A tryptophan marked one end of the binding site on this target, a CBS domain-containing protein from Anaerocolumna. Beyond it stretched a largely helical surface of hydrophobic side chains, edged by lysines and an arginine. All structures and binding outcomes here were computer predictions, not measurements.

Target sequence: MIKAFDIMNTKVLSIGPNASVEEAVKIFSQNKISGLPVVDDNNKLIGILTERDIVVFSSDLHVIPLISSSNWISPYTDVSKISSSKRGYDLISKTQVEKVMTKKLYDVTGDASWYEIVKIMKSGKINHIPVVDNERKLIGIITRTDMLNYMAEHGISE

Starting minibinder sequence: PPPLPALSSDDPDVLPIQDIRDFLDYFNRYGPNPEGVDDLAGYRAAVDRMMDRFLDRFYRILERQQ

Co-folded model of the target and the binder:
Amino acid sequence: MIKAFDIMNTKVLSIGPNASVEEAVKIFSQNKISGLPVVDDNNKLIGILTERDIVVFSSDLHVIPLISSSNWISPYTDVSKISSSKRGYDLISKTQVEKVMTKKLYDVTGDASWYEIVKIMKSGKINHIPVVDNERKLIGIITRTDMLNYMAEHGISE
Amino acid sequence: PPPLPALSSDDPDVLPIQDIRDFLDYFNRYGPNPEGVDDLAGYRAAVDRMMDRFLDRFYRILERQQ
């Protein structure tokens, strides 16, 4: 049976919860990836940060700020004022990963079957599945590309 | 970037290994955020649809072999 250990990429990049969104985006760009496991100082998995998380956070930020001194302002008017603020850009860039990351995790152990992995990817449209050991230490990652690489190398005959 | 590689096989019972390899070569070269793309959202949607097609085929074939 094909397992997470057979598919996973063991050269997994990660980031700390106190790192900035700017640091995460640099890693995404430099490594051509769109998701990054978040680990604590003991390499324990605590979250995952994706490009989608950053987009969602940025959008929520534009809706949330400042009805400040005034006025009953419609959502459309608020968006207009927010988009003119340079402070919003700096805030996003310096925001800690912990505040943006997804904490509801769909991780597996190395013994997880291919069936479980595909089910997770399909059911939640999950593109990045961290692989952990019994102490929840990060040992690998599975992406859709990792699944395709396995198919191209082995087919299904094994 | 050039268009995504065309699929060469419609047979639902066969894993299209060469099509998968061609897609992987393309994606390794251009990535999720290629330069010079006018419609990045459209590009990403097309890539996602292709990956989903391969994964669905993989799932069906492996399920039958159990």

The 66-residue binder met the site with two helices. The first lay against the target's Leu148, Met151 and Ala152, while the second ran from the target's Arg144 to that tryptophan, Trp114. Every mutation below was made in the binder.

## Positions 40, 51 and 58

Together, leucine 40 to proline, methionine 51 to tyrosine and phenylalanine 58 to methionine improved predicted binding. Tyr51 kept methionine's contact with the target's Arg144, reached Leu148 and hydrogen-bonded to Thr145. Met58 held on to the target's Met147 and Met151 but traded Ile156 for Trp114 and Val118. Position 40 stayed off the interface. This variant alone could not apportion the credit, and all three mutations were carried forward.

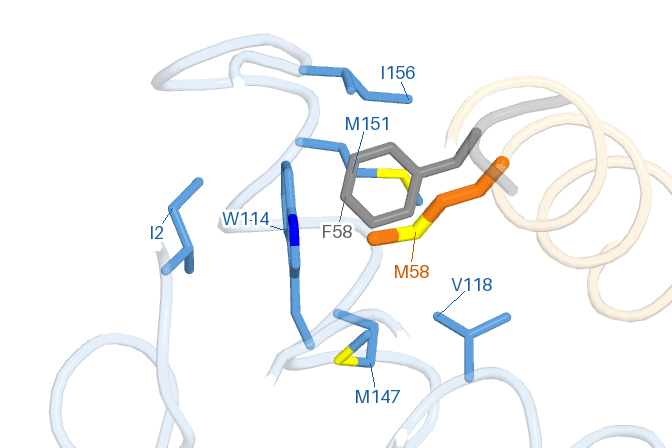
Phenylalanine 58 (old side chain, gray) to methionine (new, orange), with the target's Trp114, Val118, Met147 and Met151 in blue. Each close-up shows one of several predicted models, with close polar atoms joined by dashes; a bond that most other predictions lack is treated as absent in the text.

## Position 21

Arginine 21 to methionine was expected to reduce affinity sharply. The arginine had hydrogen-bonded to the backbone of the target's Ala152, which a methionine side chain cannot do, and the variant could not be placed reliably on the target.

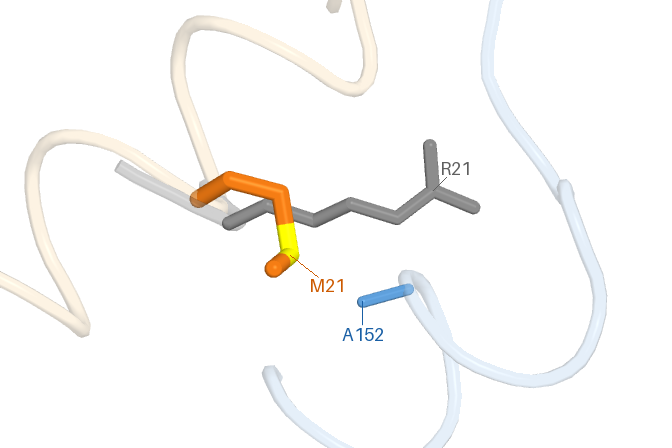
Arginine 21 to methionine, beside the target's Ala152.

## Position 59

With tyrosine 59 to arginine, predicted affinity fell. The ring had rested against the target's Tyr115, Val118, Lys119 and Lys122, whereas arginine only grazed Tyr115. A positive charge was probably unwelcome beside those lysines.

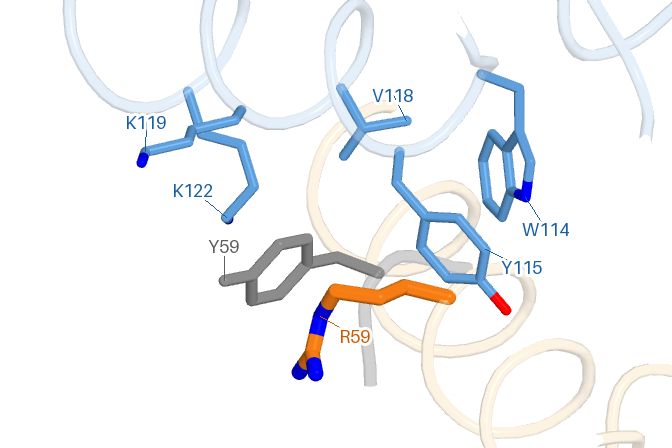
Tyrosine 59 to arginine, with the target's Tyr115, Val118, Lys119 and Lys122.

## Positions 15, 55 and 63

Combining leucine 15 to glutamate, leucine 55 to histidine and glutamate 63 to glutamine greatly reduced predicted binding. No dependable binding arrangement emerged. Leu15 had touched the target's Met151 and Ile156, and Leu55 its Arg144, so polar replacements may have spoiled nonpolar packing, though no single mutation could be blamed.

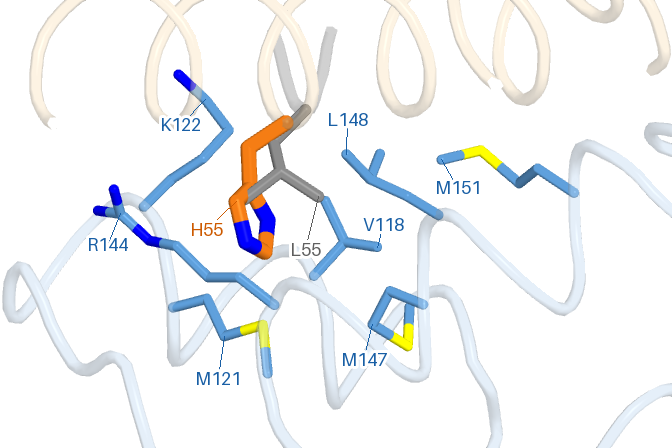
Leucine 55 to histidine, overlaid on the earlier design's pose, near the target's Arg144, Met147 and Leu148.

## Positions 23, 58 and 66

A variant with phenylalanine 23 to leucine, methionine 58 to valine and glutamine 66 to valine was predicted to bind more weakly. Leu23 only brushed the target's Leu148, the shorter Val58 missed Trp114 and Val118, and Val66 let go of Tyr115. The binder also shifted, losing its Arg21 hydrogen bond.

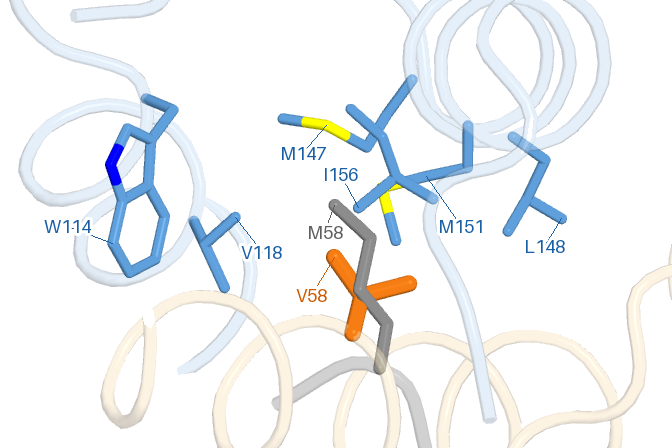
Methionine 58 to valine, with the target's Trp114, Val118, Met147 and Met151.

## Position 61

Isoleucine 61 to threonine lowered predicted affinity. Both residues touched the target's Ile156, but the smaller, more polar threonine presumably made a poorer partner for it.

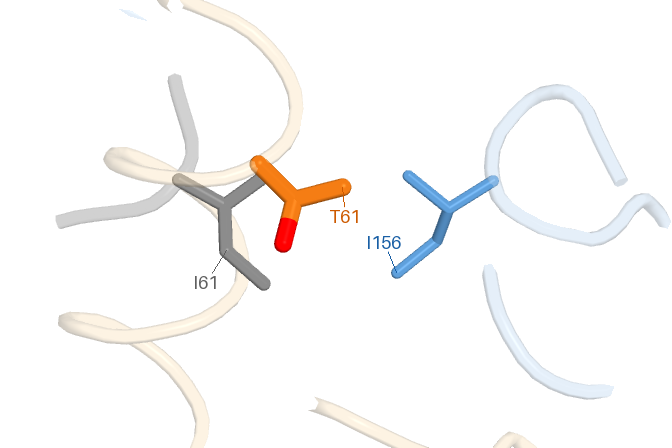
Isoleucine 61 to threonine, beside the target's Ile156.

## Another residue at 58

Methionine 58 to tyrosine was expected to reduce affinity. The ring kept the target's Trp114 and Met151 and gained Ile156, but missed Val118 and Met147. The binder's Leu55 and Tyr59 lost contacts too, suggesting that a rigid ring fitted less comfortably than a flexible chain.

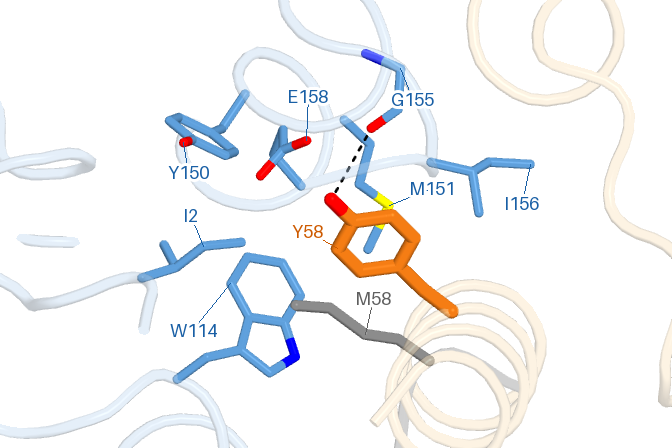
Methionine 58 to tyrosine, with the target's Trp114, Met151 and Ile156.

## Positions 17, 21 and 56

After isoleucine 17 to tyrosine, arginine 21 to glutamine and aspartate 56 to glycine, predicted affinity fell steeply. The binder's placement became uncertain. Ile17 and Arg21 had both met the target's Ala152, while Asp56 had formed a salt bridge with its Lys122. Any of these changes could have mattered.

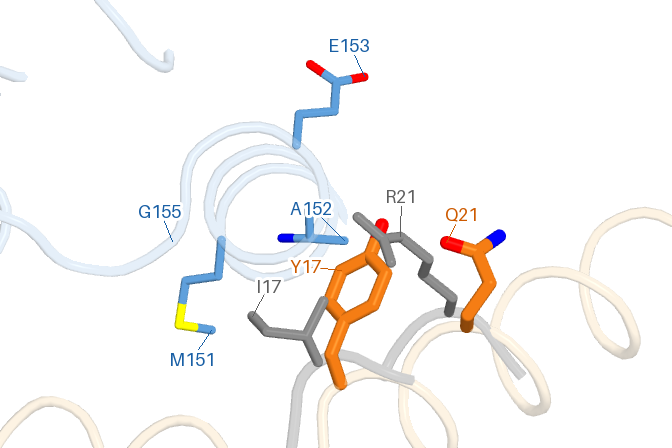
Isoleucine 17 to tyrosine and arginine 21 to glutamine, overlaid on the earlier design's pose, near the target's Met151 and Ala152.

## Position 23

Phenylalanine 23 to glycine left the binder predicted to bind far more weakly. With the ring gone, the binder shifted, and neither this position nor its Ile20 held the target's Leu148. Glycine may also have loosened the first helix.

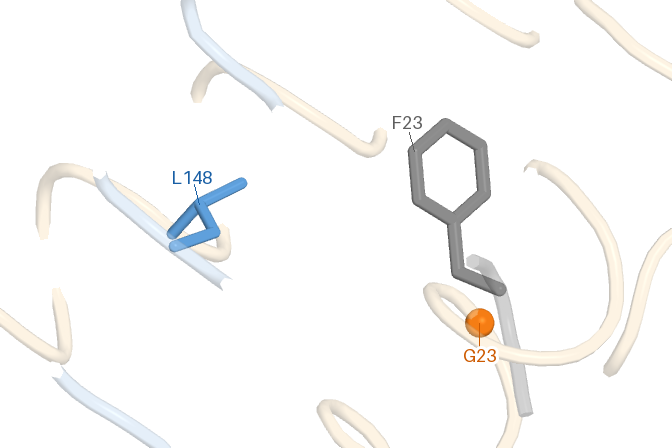
Phenylalanine 23 to glycine, beside the target's Leu148.

## Positions 27, 51 and 65

Predicted binding was much reduced by phenylalanine 27 to asparagine, tyrosine 51 to asparagine and glutamine 65 to lysine, and the modelled complex was unreliable. Of the original residues, only Tyr51 had engaged the target substantially. Asparagine was probably too short to replace it, although Phe27 might also have supported the binder's fold.

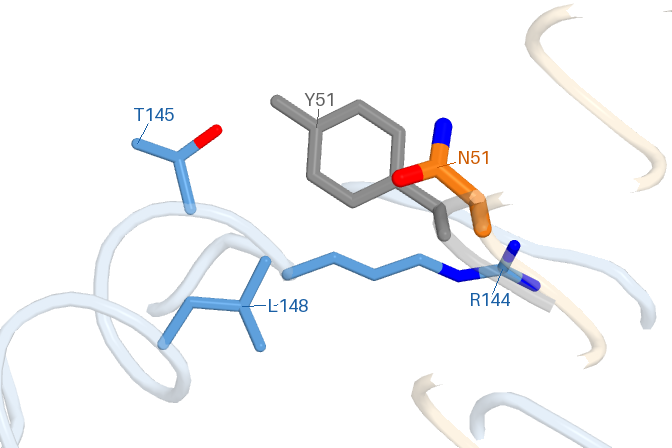
Tyrosine 51 to asparagine, with the target's Arg144, Thr145 and Leu148.

## Positions 27, 51 and 58

Phenylalanine 27 to leucine, tyrosine 51 to methionine and phenylalanine's return through methionine 58 to phenylalanine together caused a large fall in predicted affinity. Met51 lacked the tyrosine's links to the target's Thr145 and Leu148, and Phe58 missed Val118 and Met147. Position 27 made no lasting target contact either way.

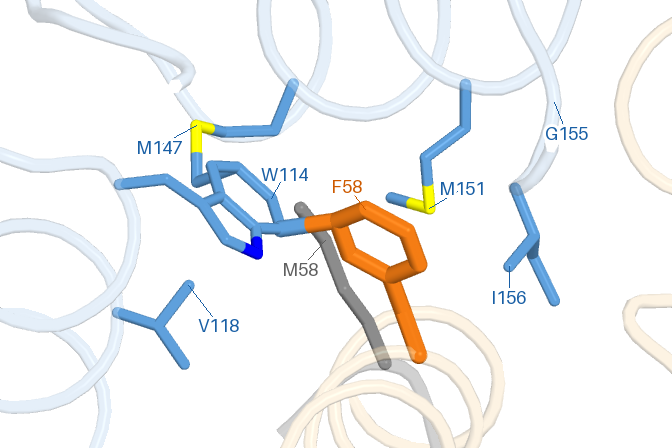
Methionine 58 to phenylalanine, with the target's Trp114, Val118, Met147 and Met151.

## Position 51 alone

On its own, tyrosine 51 to methionine reduced predicted binding. Contact with the target's Arg144 survived, but the Thr145 hydrogen bond and Leu148 packing did not. This isolated a contribution from the tyrosine, and the smaller drop implied that the previous variant's other mutations had added to the damage.

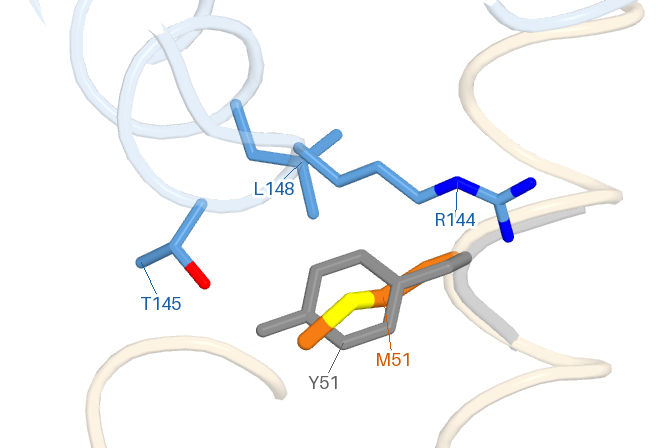
Tyrosine 51 to methionine, with the target's Arg144, Thr145 and Leu148.

## Another residue at 51

Tyrosine 51 to arginine was expected to reduce affinity greatly. Arginine still hydrogen-bonded to the target's Thr145 and touched Leu148, but lost Arg144, perhaps through charge repulsion. The binder's Met58 and Leu62 also shed contacts, so the hydrogen bond evidently was not enough.

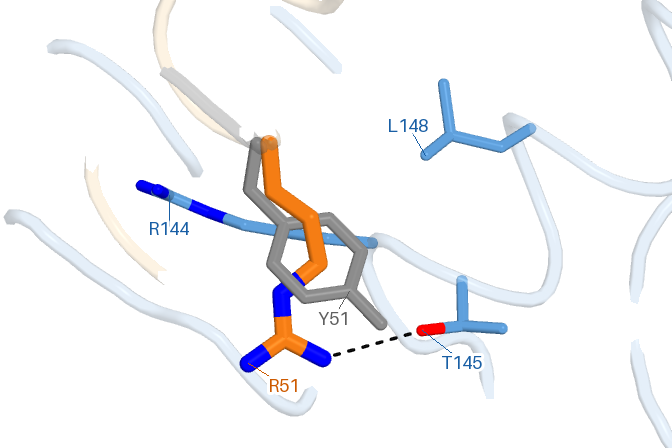
Tyrosine 51 to arginine, with the target's Arg144, Thr145 and Leu148.

## Position 59 again

With tyrosine 59 to phenylalanine, the binder was predicted to bind more tightly. The ring met the same target residues, Tyr115, Val118, Lys119 and Lys122, so contacts did not explain the gain. Possibly the hydroxyl had been costly to bury. This became the best design so far.

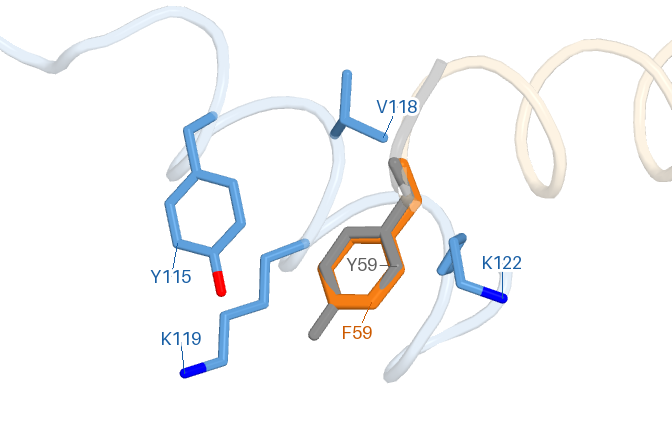
Tyrosine 59 to phenylalanine, with the target's Tyr115, Val118, Lys119 and Lys122.

## Position 62

Predicted affinity fell with leucine 62 to methionine. Leucine had spanned the target's Trp114 and Tyr115, while methionine kept only Trp114. Nearby, the binder's Phe59 lost the target's Lys119, and its Gln66 lost Tyr115.

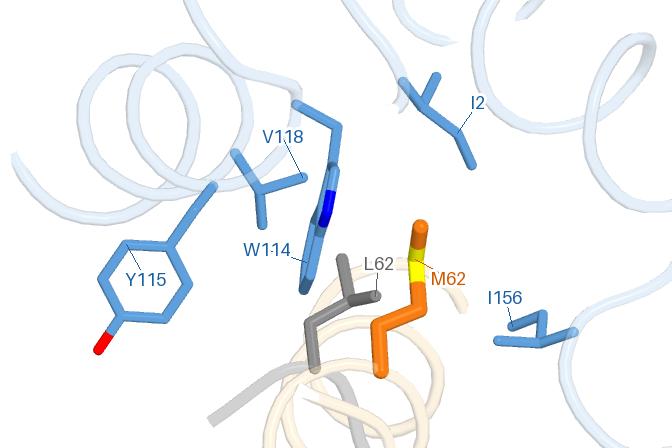
Leucine 62 to methionine, with the target's Trp114 and Tyr115.

## Positions 15, 63 and 66

Leucine 15 to proline, glutamate 63 to proline and glutamine 66 to lysine greatly reduced predicted binding. Pro15 still touched the target's Ile156, but positions 63 and 66 both released Tyr115. Proline, lacking a backbone hydrogen-bond donor, may have disrupted the second helix at 63, though it was not tested alone.

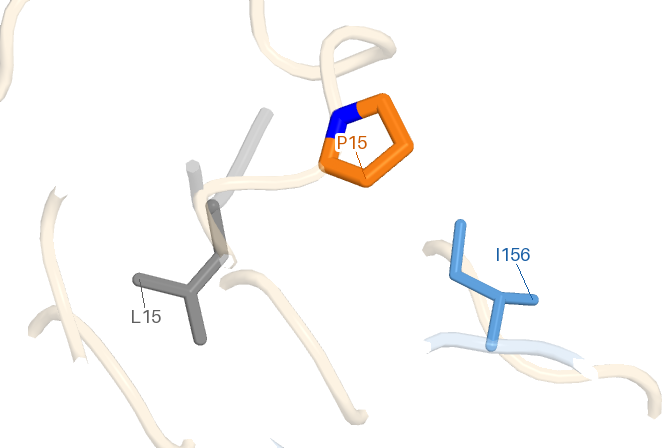
Leucine 15 to proline, beside the target's Ile156.

## Position 62 again

Leucine 62 to phenylalanine was expected to reduce affinity substantially. Like methionine, it kept the target's Trp114 and lost Tyr115, as the binder's Gln66 also did. Since both replacements were hydrophobic, leucine's compact, branched shape seemed to be what mattered.

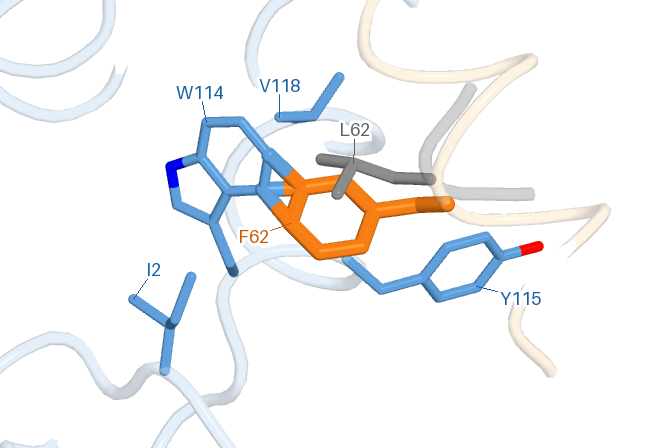
Leucine 62 to phenylalanine, with the target's Trp114 and Tyr115.

## Position 32

Predicted affinity rose with proline 32 to tyrosine. This loop position had lacked a lasting target contact, but tyrosine lay against the target's Pro75 and hydrogen-bonded to Arg144. Its ring and hydroxyl apparently extended the interface, and the mutation was kept.

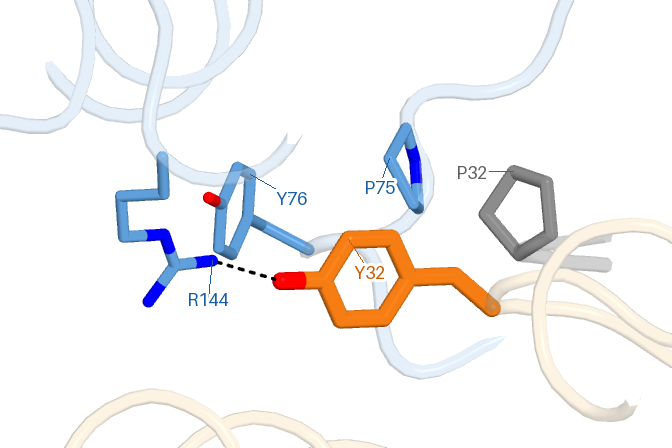
Proline 32 to tyrosine, with the target's Pro75, Tyr76 and Arg144.

## Position 16

Proline 16 to tyrosine sharply reduced predicted binding. Neither residue held on to the target, though the binder's Tyr32 lost its hydrogen bond to the target's Arg144. Contacts offered little explanation, but proline may have braced the loop before the first helix.

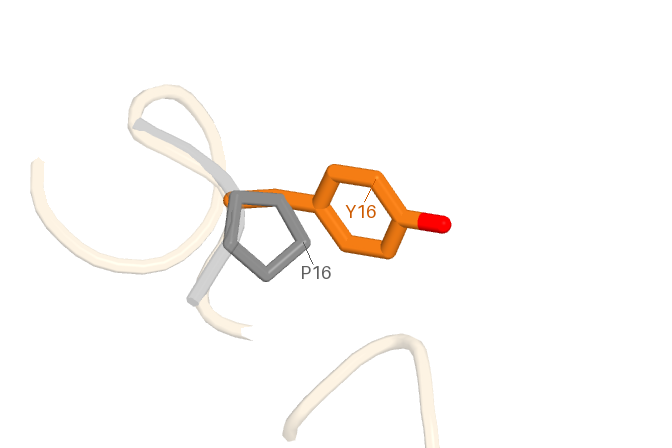
Proline 16 to tyrosine, with no target residue close enough to draw.

## What the predictions favored

The best design overall carried Tyr32, Pro40, Tyr51, Met58 and Phe59. It had a confidently modelled interface and was predicted to bind far more tightly than the starting design.

Final sequence: PPPLPALSSDDPDVLPIQDIRDFLDYFNRYGYNPEGVDDPAGYRAAVDRMYDRFLDRMFRILERQQ

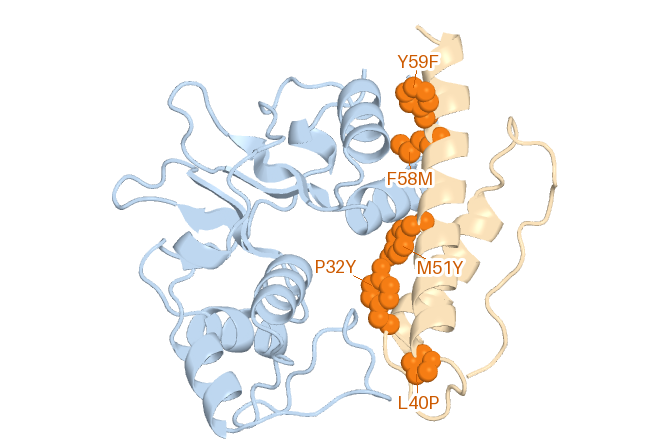
The final complex, with the target in pale blue, the binder in pale orange and side chains that differed from the start as orange spheres.

Around the target's Arg144, the predictions favored tyrosines at binder positions 32 and 51, each combining packing with a hydrogen bond. Toward Trp114, they favored closely fitted hydrophobic side chains: flexible methionine at 58, phenylalanine at 59 and leucine at 62, with isoleucine at 61 against the target's Ile156. On the first helix, they favored keeping Phe23 over the target's Leu148 and Arg21 within reach of the Ala152 backbone.

The changes to avoid, according to the predictions, were arginine at 51 or 59, beside the target's own positive charges, rings at 58 or 62, and smaller residues at 23 or 61. Even the binder's Pro16, which made no lasting target contact, was better kept than exchanged for tyrosine.